# Fitting a helical minibinder to an SRPBCC family protein

How can a small protein complement a surface that is oily in one place and charged in the next? The site on this target, an SRPBCC family protein from the Terrabacteria group, combines nonpolar helical residues, a proline-rich loop and a cluster of charged side chains. The binder has 63 residues and meets it with two helices.

Target sequence: MHFVQGHVIERRVSEVFAFISDPENLPRWNYYVIGCLKLDASPARVGSTYRLVRKSDTRVFSVTEFKQDSRLVIRFRAPTPPLEIRFTLESTGSGTRLTDEWELRGIAGLVAGFATAPIKRAVGQNLGKLKELLETGRTQLQDGRVERYVSGV

Starting binder sequence: SLFAVAVGLYLRLEQVAEILIDLIEEEEKKGKGTKKAKEYKRKLRRAKAMKRVLEKYFIEAEQ

Nothing here is measured in a lab: every structure and outcome is a computed prediction. Each trial mutates the baseline, the best design so far, and is compared with it.

## Trial 1

Binder Gln15, on the first helix, only grazes target Pro118. Would p.Gln15His hurt how the binder sticks?

No, the prediction shows no real effect. His15 makes no lasting contact with the target, so one marginal polar side chain seems to have replaced another. The baseline stays.

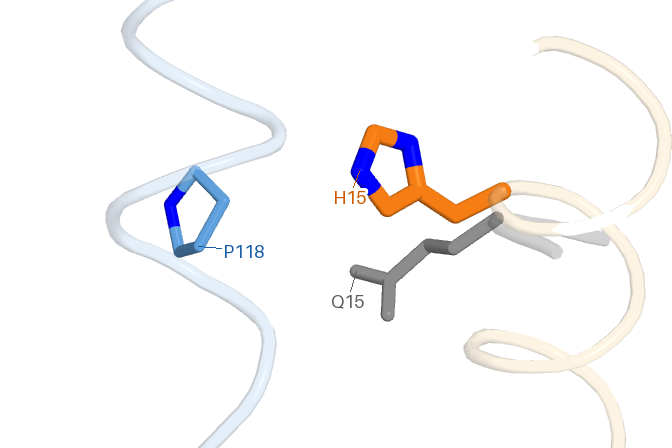
The p.Gln15His mutation beside target Pro118, with the old side chain gray, the new one orange and the target blue. These views use one predicted model apiece and draw its polar contacts as dashes; the discussion ignores those that don't recur across predictions.

## Trial 2

On the first helix, binder Gly8 brushes target Phe114 and binder Glu18 rests on target Tyr32. How do p.Gly8Asp and p.Glu18Gln together affect the thermodynamic favorability of binding?

It is predicted to be about the same, and neither is kept. Asp8 meets target Val111, while Gln18 stays against Tyr32 and adds a backbone hydrogen bond with it. Binder Lys51 also ends up farther from the like-charged target Arg59. Burying part of an aspartate might offset these gains, but the pair cannot be separated.

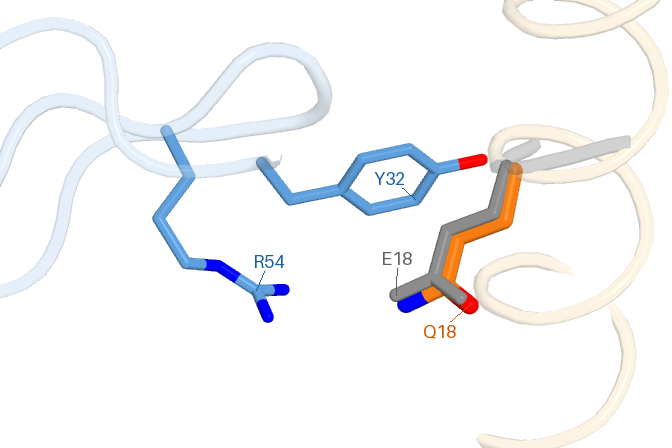
The p.Glu18Gln mutation with target Tyr32 and Arg54.

## Trial 3

Binder Glu18 lies against target Tyr32, and binder Glu55, on the second helix, against target Pro79. In which direction do p.Glu18Lys and p.Glu55Arg shift affinity?

Downward, and steeply, in the prediction. No reliable bound arrangement emerges. Two charge reversals near a site rich in arginine and lysine plausibly cause repulsion, though either could be responsible.

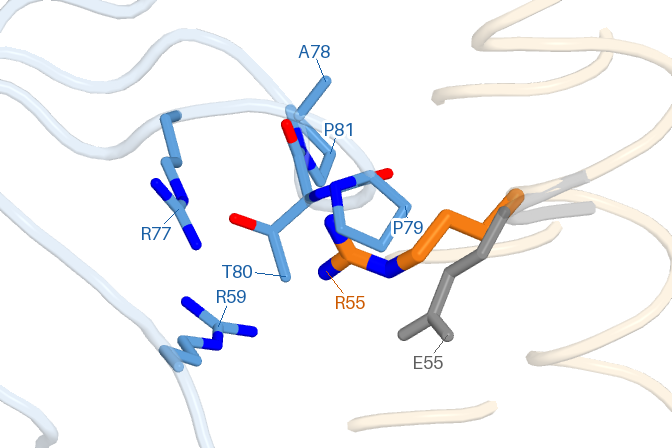
The p.Glu55Arg mutation, laid onto the baseline pose, with target Arg59 and Arg77 through Pro81.

## Trial 4

Binder Phe58, on the second helix, makes only glancing contact with target Pro79. Would a p.Phe58Ala variant lose its grip?

Yes, its modelled grip loosens greatly, and its placement becomes uncertain. So faint a contact does not explain the loss. Perhaps the ring supports the binder's own helix packing.

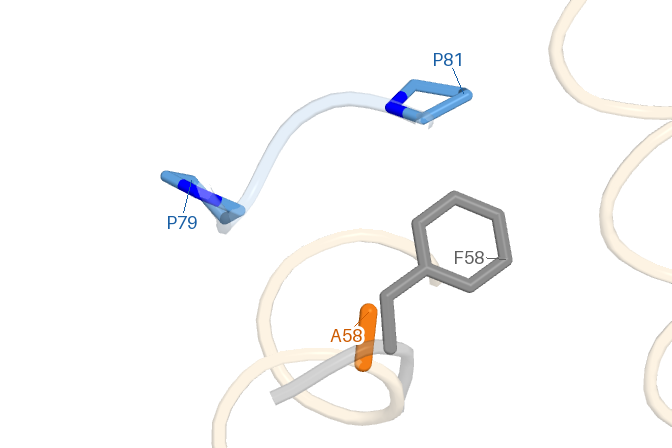
The p.Phe58Ala mutation, laid onto the baseline pose, with target Pro79 and Pro81.

## Trial 5

Binder Gly8 has no side chain and lies just within reach of target Phe114. Is p.Gly8Ala tolerated without loss of affinity?

Yes, and predicted affinity even improves. Ala8 settles against target Val111, and binder Phe3 gains contact with target Ile107. A methyl group suits this nonpolar patch, and alanine favors a helix more than glycine does, so both effects may contribute. This design becomes the baseline.

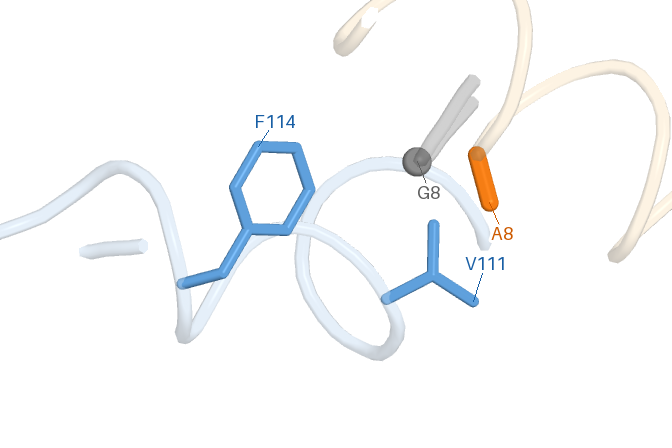
The p.Gly8Ala mutation with target Val111 and Phe114.

## Trial 6

Binder Arg12, on the first helix, leans on target Phe114. Would p.Arg12Tyr hurt how the binder sticks?

Yes, it is predicted to hurt. Tyr12 finds no stable partner. Binder Leu11 and Gln15 also leave Phe114, and Leu11 trades target Leu104 for Val111, while binder Val7 picks up target Ile107. Arginine's long, flexible chain can probably lie along the Phe114 ring in a way that rigid tyrosine cannot. Arg12 stays.

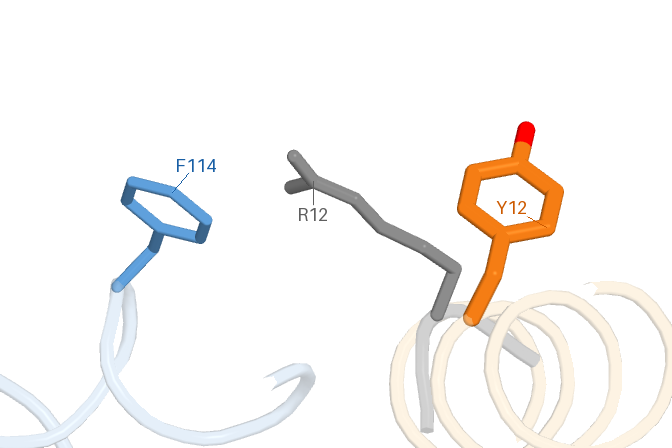
The p.Arg12Tyr mutation with target Phe114.

## Trial 7

Binder Glu55 sits against target Pro79. How does p.Glu55Asp, which keeps the charge on a shorter chain, affect the favorability of binding?

It goes down sharply in the prediction. Asp55 still touches Pro79, but the first helix's contacts change. Binder Phe3, Val7 and Leu11 lose target Ile107, Val111 and Leu104, respectively. In exchange, Val7 reaches target Pro81, and binder Glu18 and Asp22 form hydrogen bonds with target Tyr32. The local contact offers no explanation; aspartate's poor fit to helices may play a part.

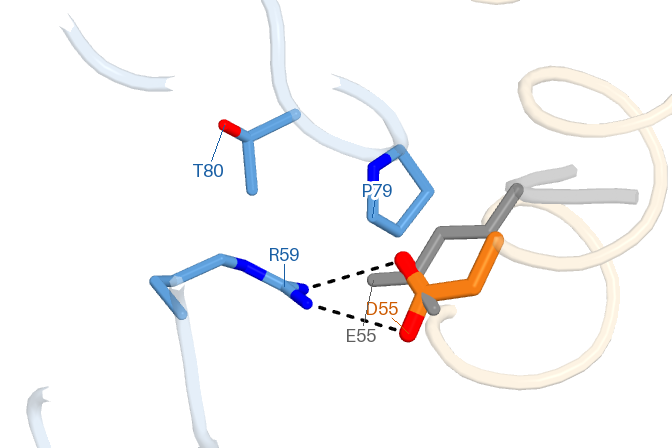
The p.Glu55Asp mutation with target Arg59, Pro79 and Thr80.

## Trial 8

Binder Glu14, on the first helix, forms salt bridges with Arg54 and Arg59 on the target's strands, close to the like-charged target Asp57. Which way does p.Glu14Phe move affinity?

Downward; predicted affinity drops heavily, and the binder has no dependable position on the target. Phenylalanine removes the arginines' partner and pushes a bulky, oily ring among charged groups, which likely outweighs any relief from Asp57.

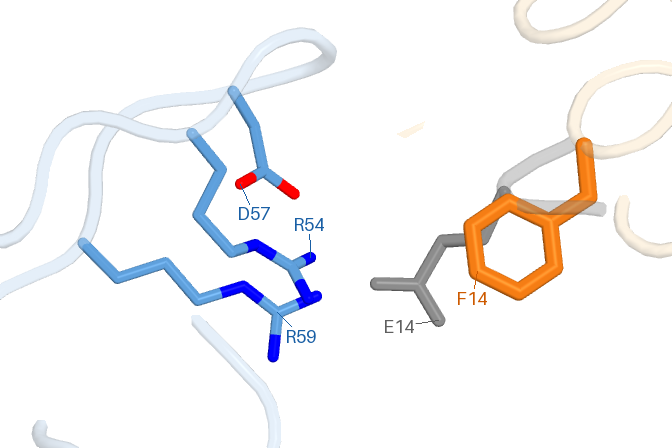
The p.Glu14Phe mutation with target Arg54, Asp57 and Arg59.

## Trial 9

Binder Ile21, on the first helix, nestles against the target's loop residues Tyr32, Lys55 and Ser56. Would a p.Ile21Leu variant lose its grip?

Yes, its grip is expected to loosen greatly, and no convincing complex forms in the model. Leucine has the same size but branches farther from the backbone, which suggests that shape matters here as well as hydrophobicity.

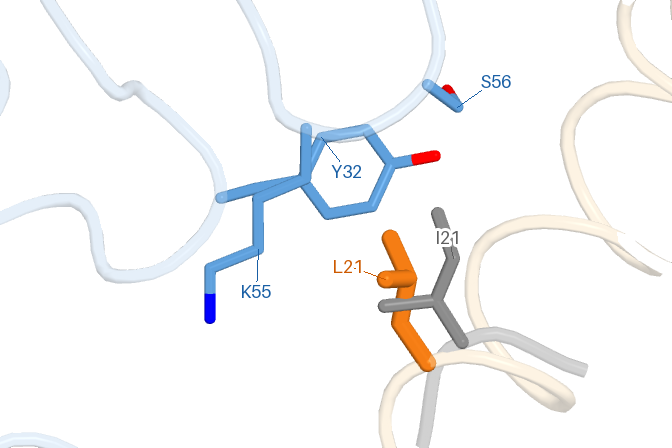
The p.Ile21Leu mutation with target Tyr32, Lys55 and Ser56.

## Trial 10

In the current baseline, binder Gln15 rests on target Phe114, and binder Phe58 skims target Pro79. Are p.Gln15Gly and p.Phe58Tyr tolerated together?

No, much predicted affinity is lost. Neither new residue holds a contact with the target. Binder Leu11 and Arg12 come off Phe114, Leu11 moves from target Leu104 toward Ala108 and Val111, and binder Val7 meets target Ile107. Glycine may loosen the helix, or the added hydroxyl may disturb packing; the trial cannot distinguish them.

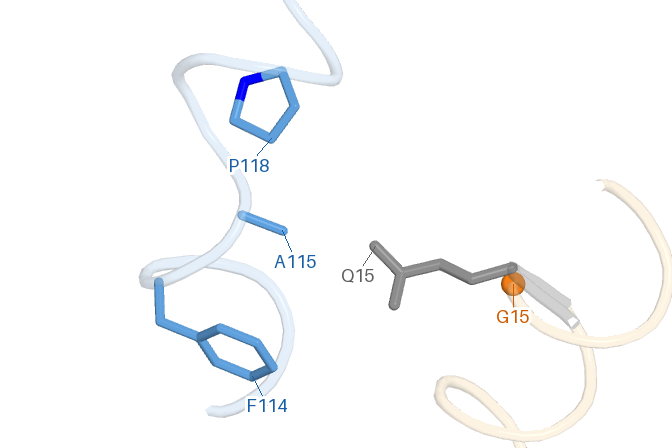
The p.Gln15Gly mutation with target Phe114, Ala115 and Pro118.

## Trial 11

Binder Glu25, on the first helix, forms a salt bridge with target Lys55 but also sits near the negative target Asp143. Would p.Glu25Ala hurt how the binder sticks?

Yes, it is predicted to hurt badly, leaving the binding geometry unresolved. Alanine removes the attraction and the repulsion alike, so the bridge to Lys55 appears to matter more.

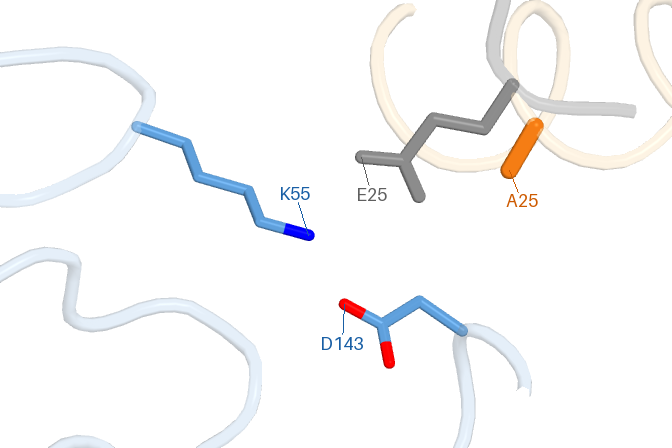
The p.Glu25Ala mutation with target Lys55 and Asp143.

## Trial 12

Binder Leu11, on the first helix, fits against target Leu104, Ala112 and Phe114. Binder Lys51, on the second, pairs with target Asp57 near the positive Arg54 and Arg59. How do p.Leu11Lys and p.Lys51Met affect the favorability of binding?

Computed favorability falls a long way, with no trustworthy placement of the binder. One mutation puts a charge into an oily patch and the other removes a salt bridge. Either could account for the loss.

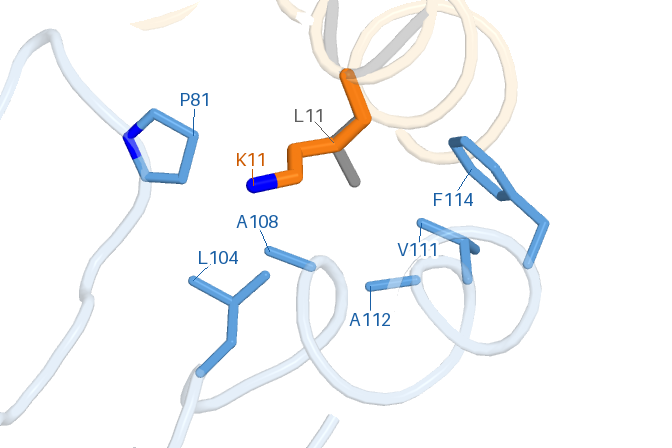
The p.Leu11Lys mutation, laid onto the baseline pose, with target Pro81, Leu104, Ala108, Val111, Ala112 and Phe114.

## Trial 13

Binder Glu55 lies on target Pro79. In which direction does removing its side chain, with p.Glu55Gly, shift affinity?

In neither; predicted affinity is about unchanged, and the baseline stays. Gly55 hardly reaches Pro79. Binder Tyr10, Glu14 and Glu18 gain hydrogen bonds with target Asp57, Ser56 and Tyr32, respectively. Meanwhile binder Ala8 loses target Val111, Leu11 loses Leu104, and Glu14 loses its bridge to Arg59. These changes may balance.

The Glu55 side chain thus looks dispensable. Since glycine also suits helices poorly, helix preference alone cannot explain the aspartate result.

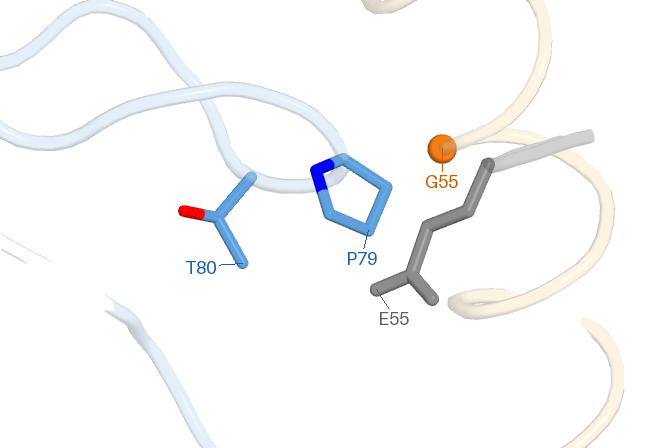
The p.Glu55Gly mutation with target Pro79 and Thr80.

## Trial 14

Binder Ala4, early in the first helix, lightly touches target Ile107 and Val111, while binder Glu25 bridges to target Lys55. Would a variant with p.Ala4His and p.Glu25Gln lose its grip?

Yes, the modelled grip is far looser. His4 presses on Val111, but Gln25 only brushes Lys55 and target Asp143. Binder Ala8 and Gln15 also lose target Val111 and Phe114, respectively. Losing the charge at position 25 fits the alanine result, although histidine's bulk could contribute too.

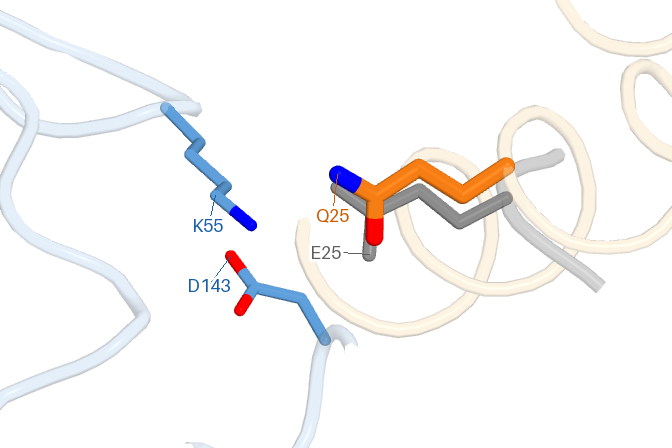
The p.Glu25Gln mutation with target Lys55 and Asp143.

## Trial 15

Binder Tyr10, on the first helix, lies against target Pro81. Is p.Tyr10Leu tolerated without loss of affinity?

No, predicted affinity falls severely, and the model cannot seat the binder with confidence. Proline rings pack well against flat aromatic faces, which leucine lacks, so nonpolar character alone is probably insufficient.

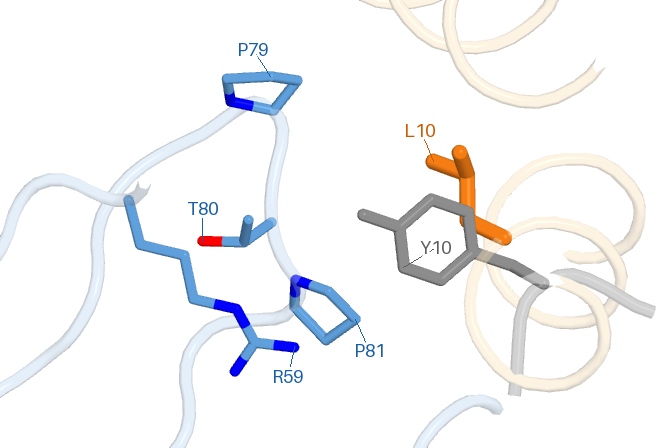
The p.Tyr10Leu mutation with target Arg59, Pro79, Thr80 and Pro81.

## Trial 16

Binder Glu55 contacts Pro79 in the target's proline-rich loop. Would p.Glu55Lys hurt how the binder sticks?

Yes, the predicted harm is large, and no clear binding mode remains. Because glycine is tolerated, the likely trouble is the added positive side chain, perhaps repelled by nearby target Arg59. That also fits the variant carrying p.Glu55Arg.

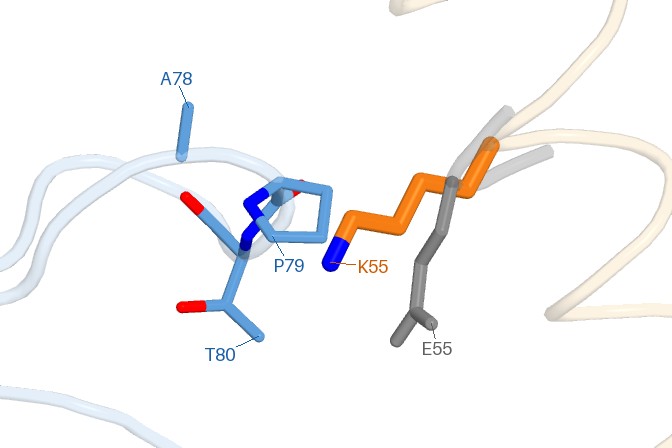
The p.Glu55Lys mutation, laid onto the baseline pose, with target Ala78, Pro79 and Thr80.

## Trial 17

Binder Tyr10 rests on target Pro81, and binder Glu14 bridges to target Arg54 and Arg59, near Asp57. How do p.Tyr10Trp and p.Glu14Asp together affect the favorability of binding?

It goes up greatly in the prediction, and both mutations enter the baseline. Trp10 stays on Pro81. Asp14 keeps the bridge to Arg54, though not to Arg59, and remains near Asp57. Binder Phe3 moves from target Ile107 to Pro82 and Ala108, and binder Ala4 closes on target Val111 as Val7 and Ala8 leave it.

A broader ring may cover the proline better, and a shorter acid may let the helix settle differently. Neither mutation is tested alone, so the credit belongs to the pair.

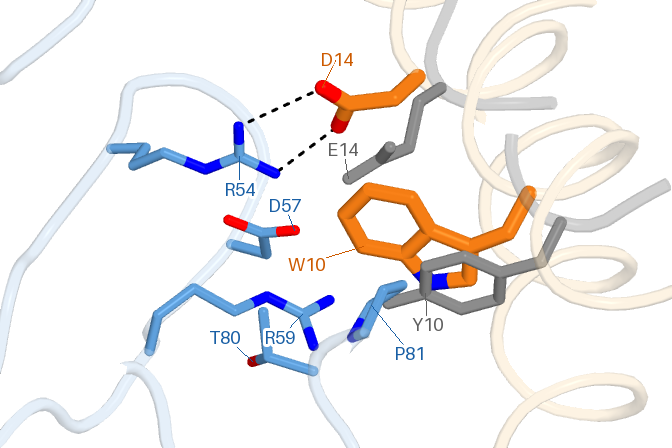
The p.Tyr10Trp and p.Glu14Asp mutations with target Arg54, Asp57, Arg59, Thr80 and Pro81.

## What this target wants from a binder

The best design carries p.Gly8Ala, p.Tyr10Trp and p.Glu14Asp. It is predicted to bind far better than the start, with a confidently modelled interface.

Final binder sequence: SLFAVAVALWLRLDQVAEILIDLIEEEEKKGKGTKKAKEYKRKLRRAKAMKRVLEKYFIEAEQ

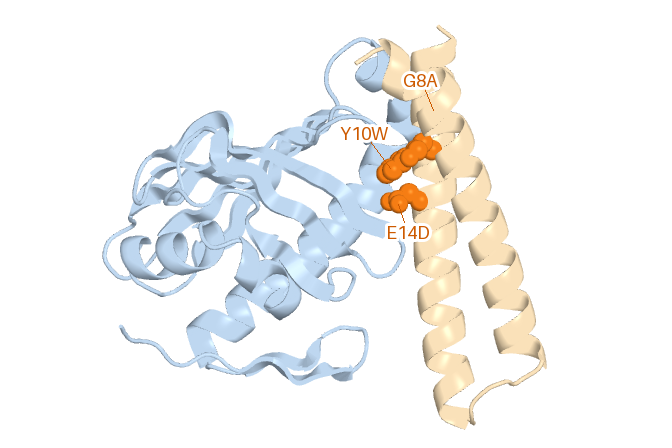
The final complex, with the target pale blue, the binder pale orange and the side chains that differ from the start as orange spheres.

The predictions favor a nonpolar face early in the first helix. Binder Phe3, Ala4, Val7 and Ala8 cover the target from Pro81 and Pro82 across to Leu104, Ile107, Ala108, Val111 and Phe114. Binder position 8 prefers alanine to glycine. Position 10 wants an aromatic ring on target Pro81, position 12 prefers arginine to tyrosine beside target Phe114, and position 21 needs isoleucine's shape against target Tyr32, Lys55 and Ser56.

They also favor acids at binder positions 14 and 25, facing target Arg54 and Lys55. On the second helix, binder Lys51 pairs with target Asp57 and binder Glu55 now bridges to target Arg59, though neither bridge is shown to be essential.

In the binder, the predictions argue against lysine or aspartate at 55, phenylalanine at 14, leucine at 10 or 21, and alanine at 25 or 58. Lysine at 11 or 18 and arginine at 55 are suspect, but appear only in double mutants. Even a chemically conservative swap calls for checking the whole interface.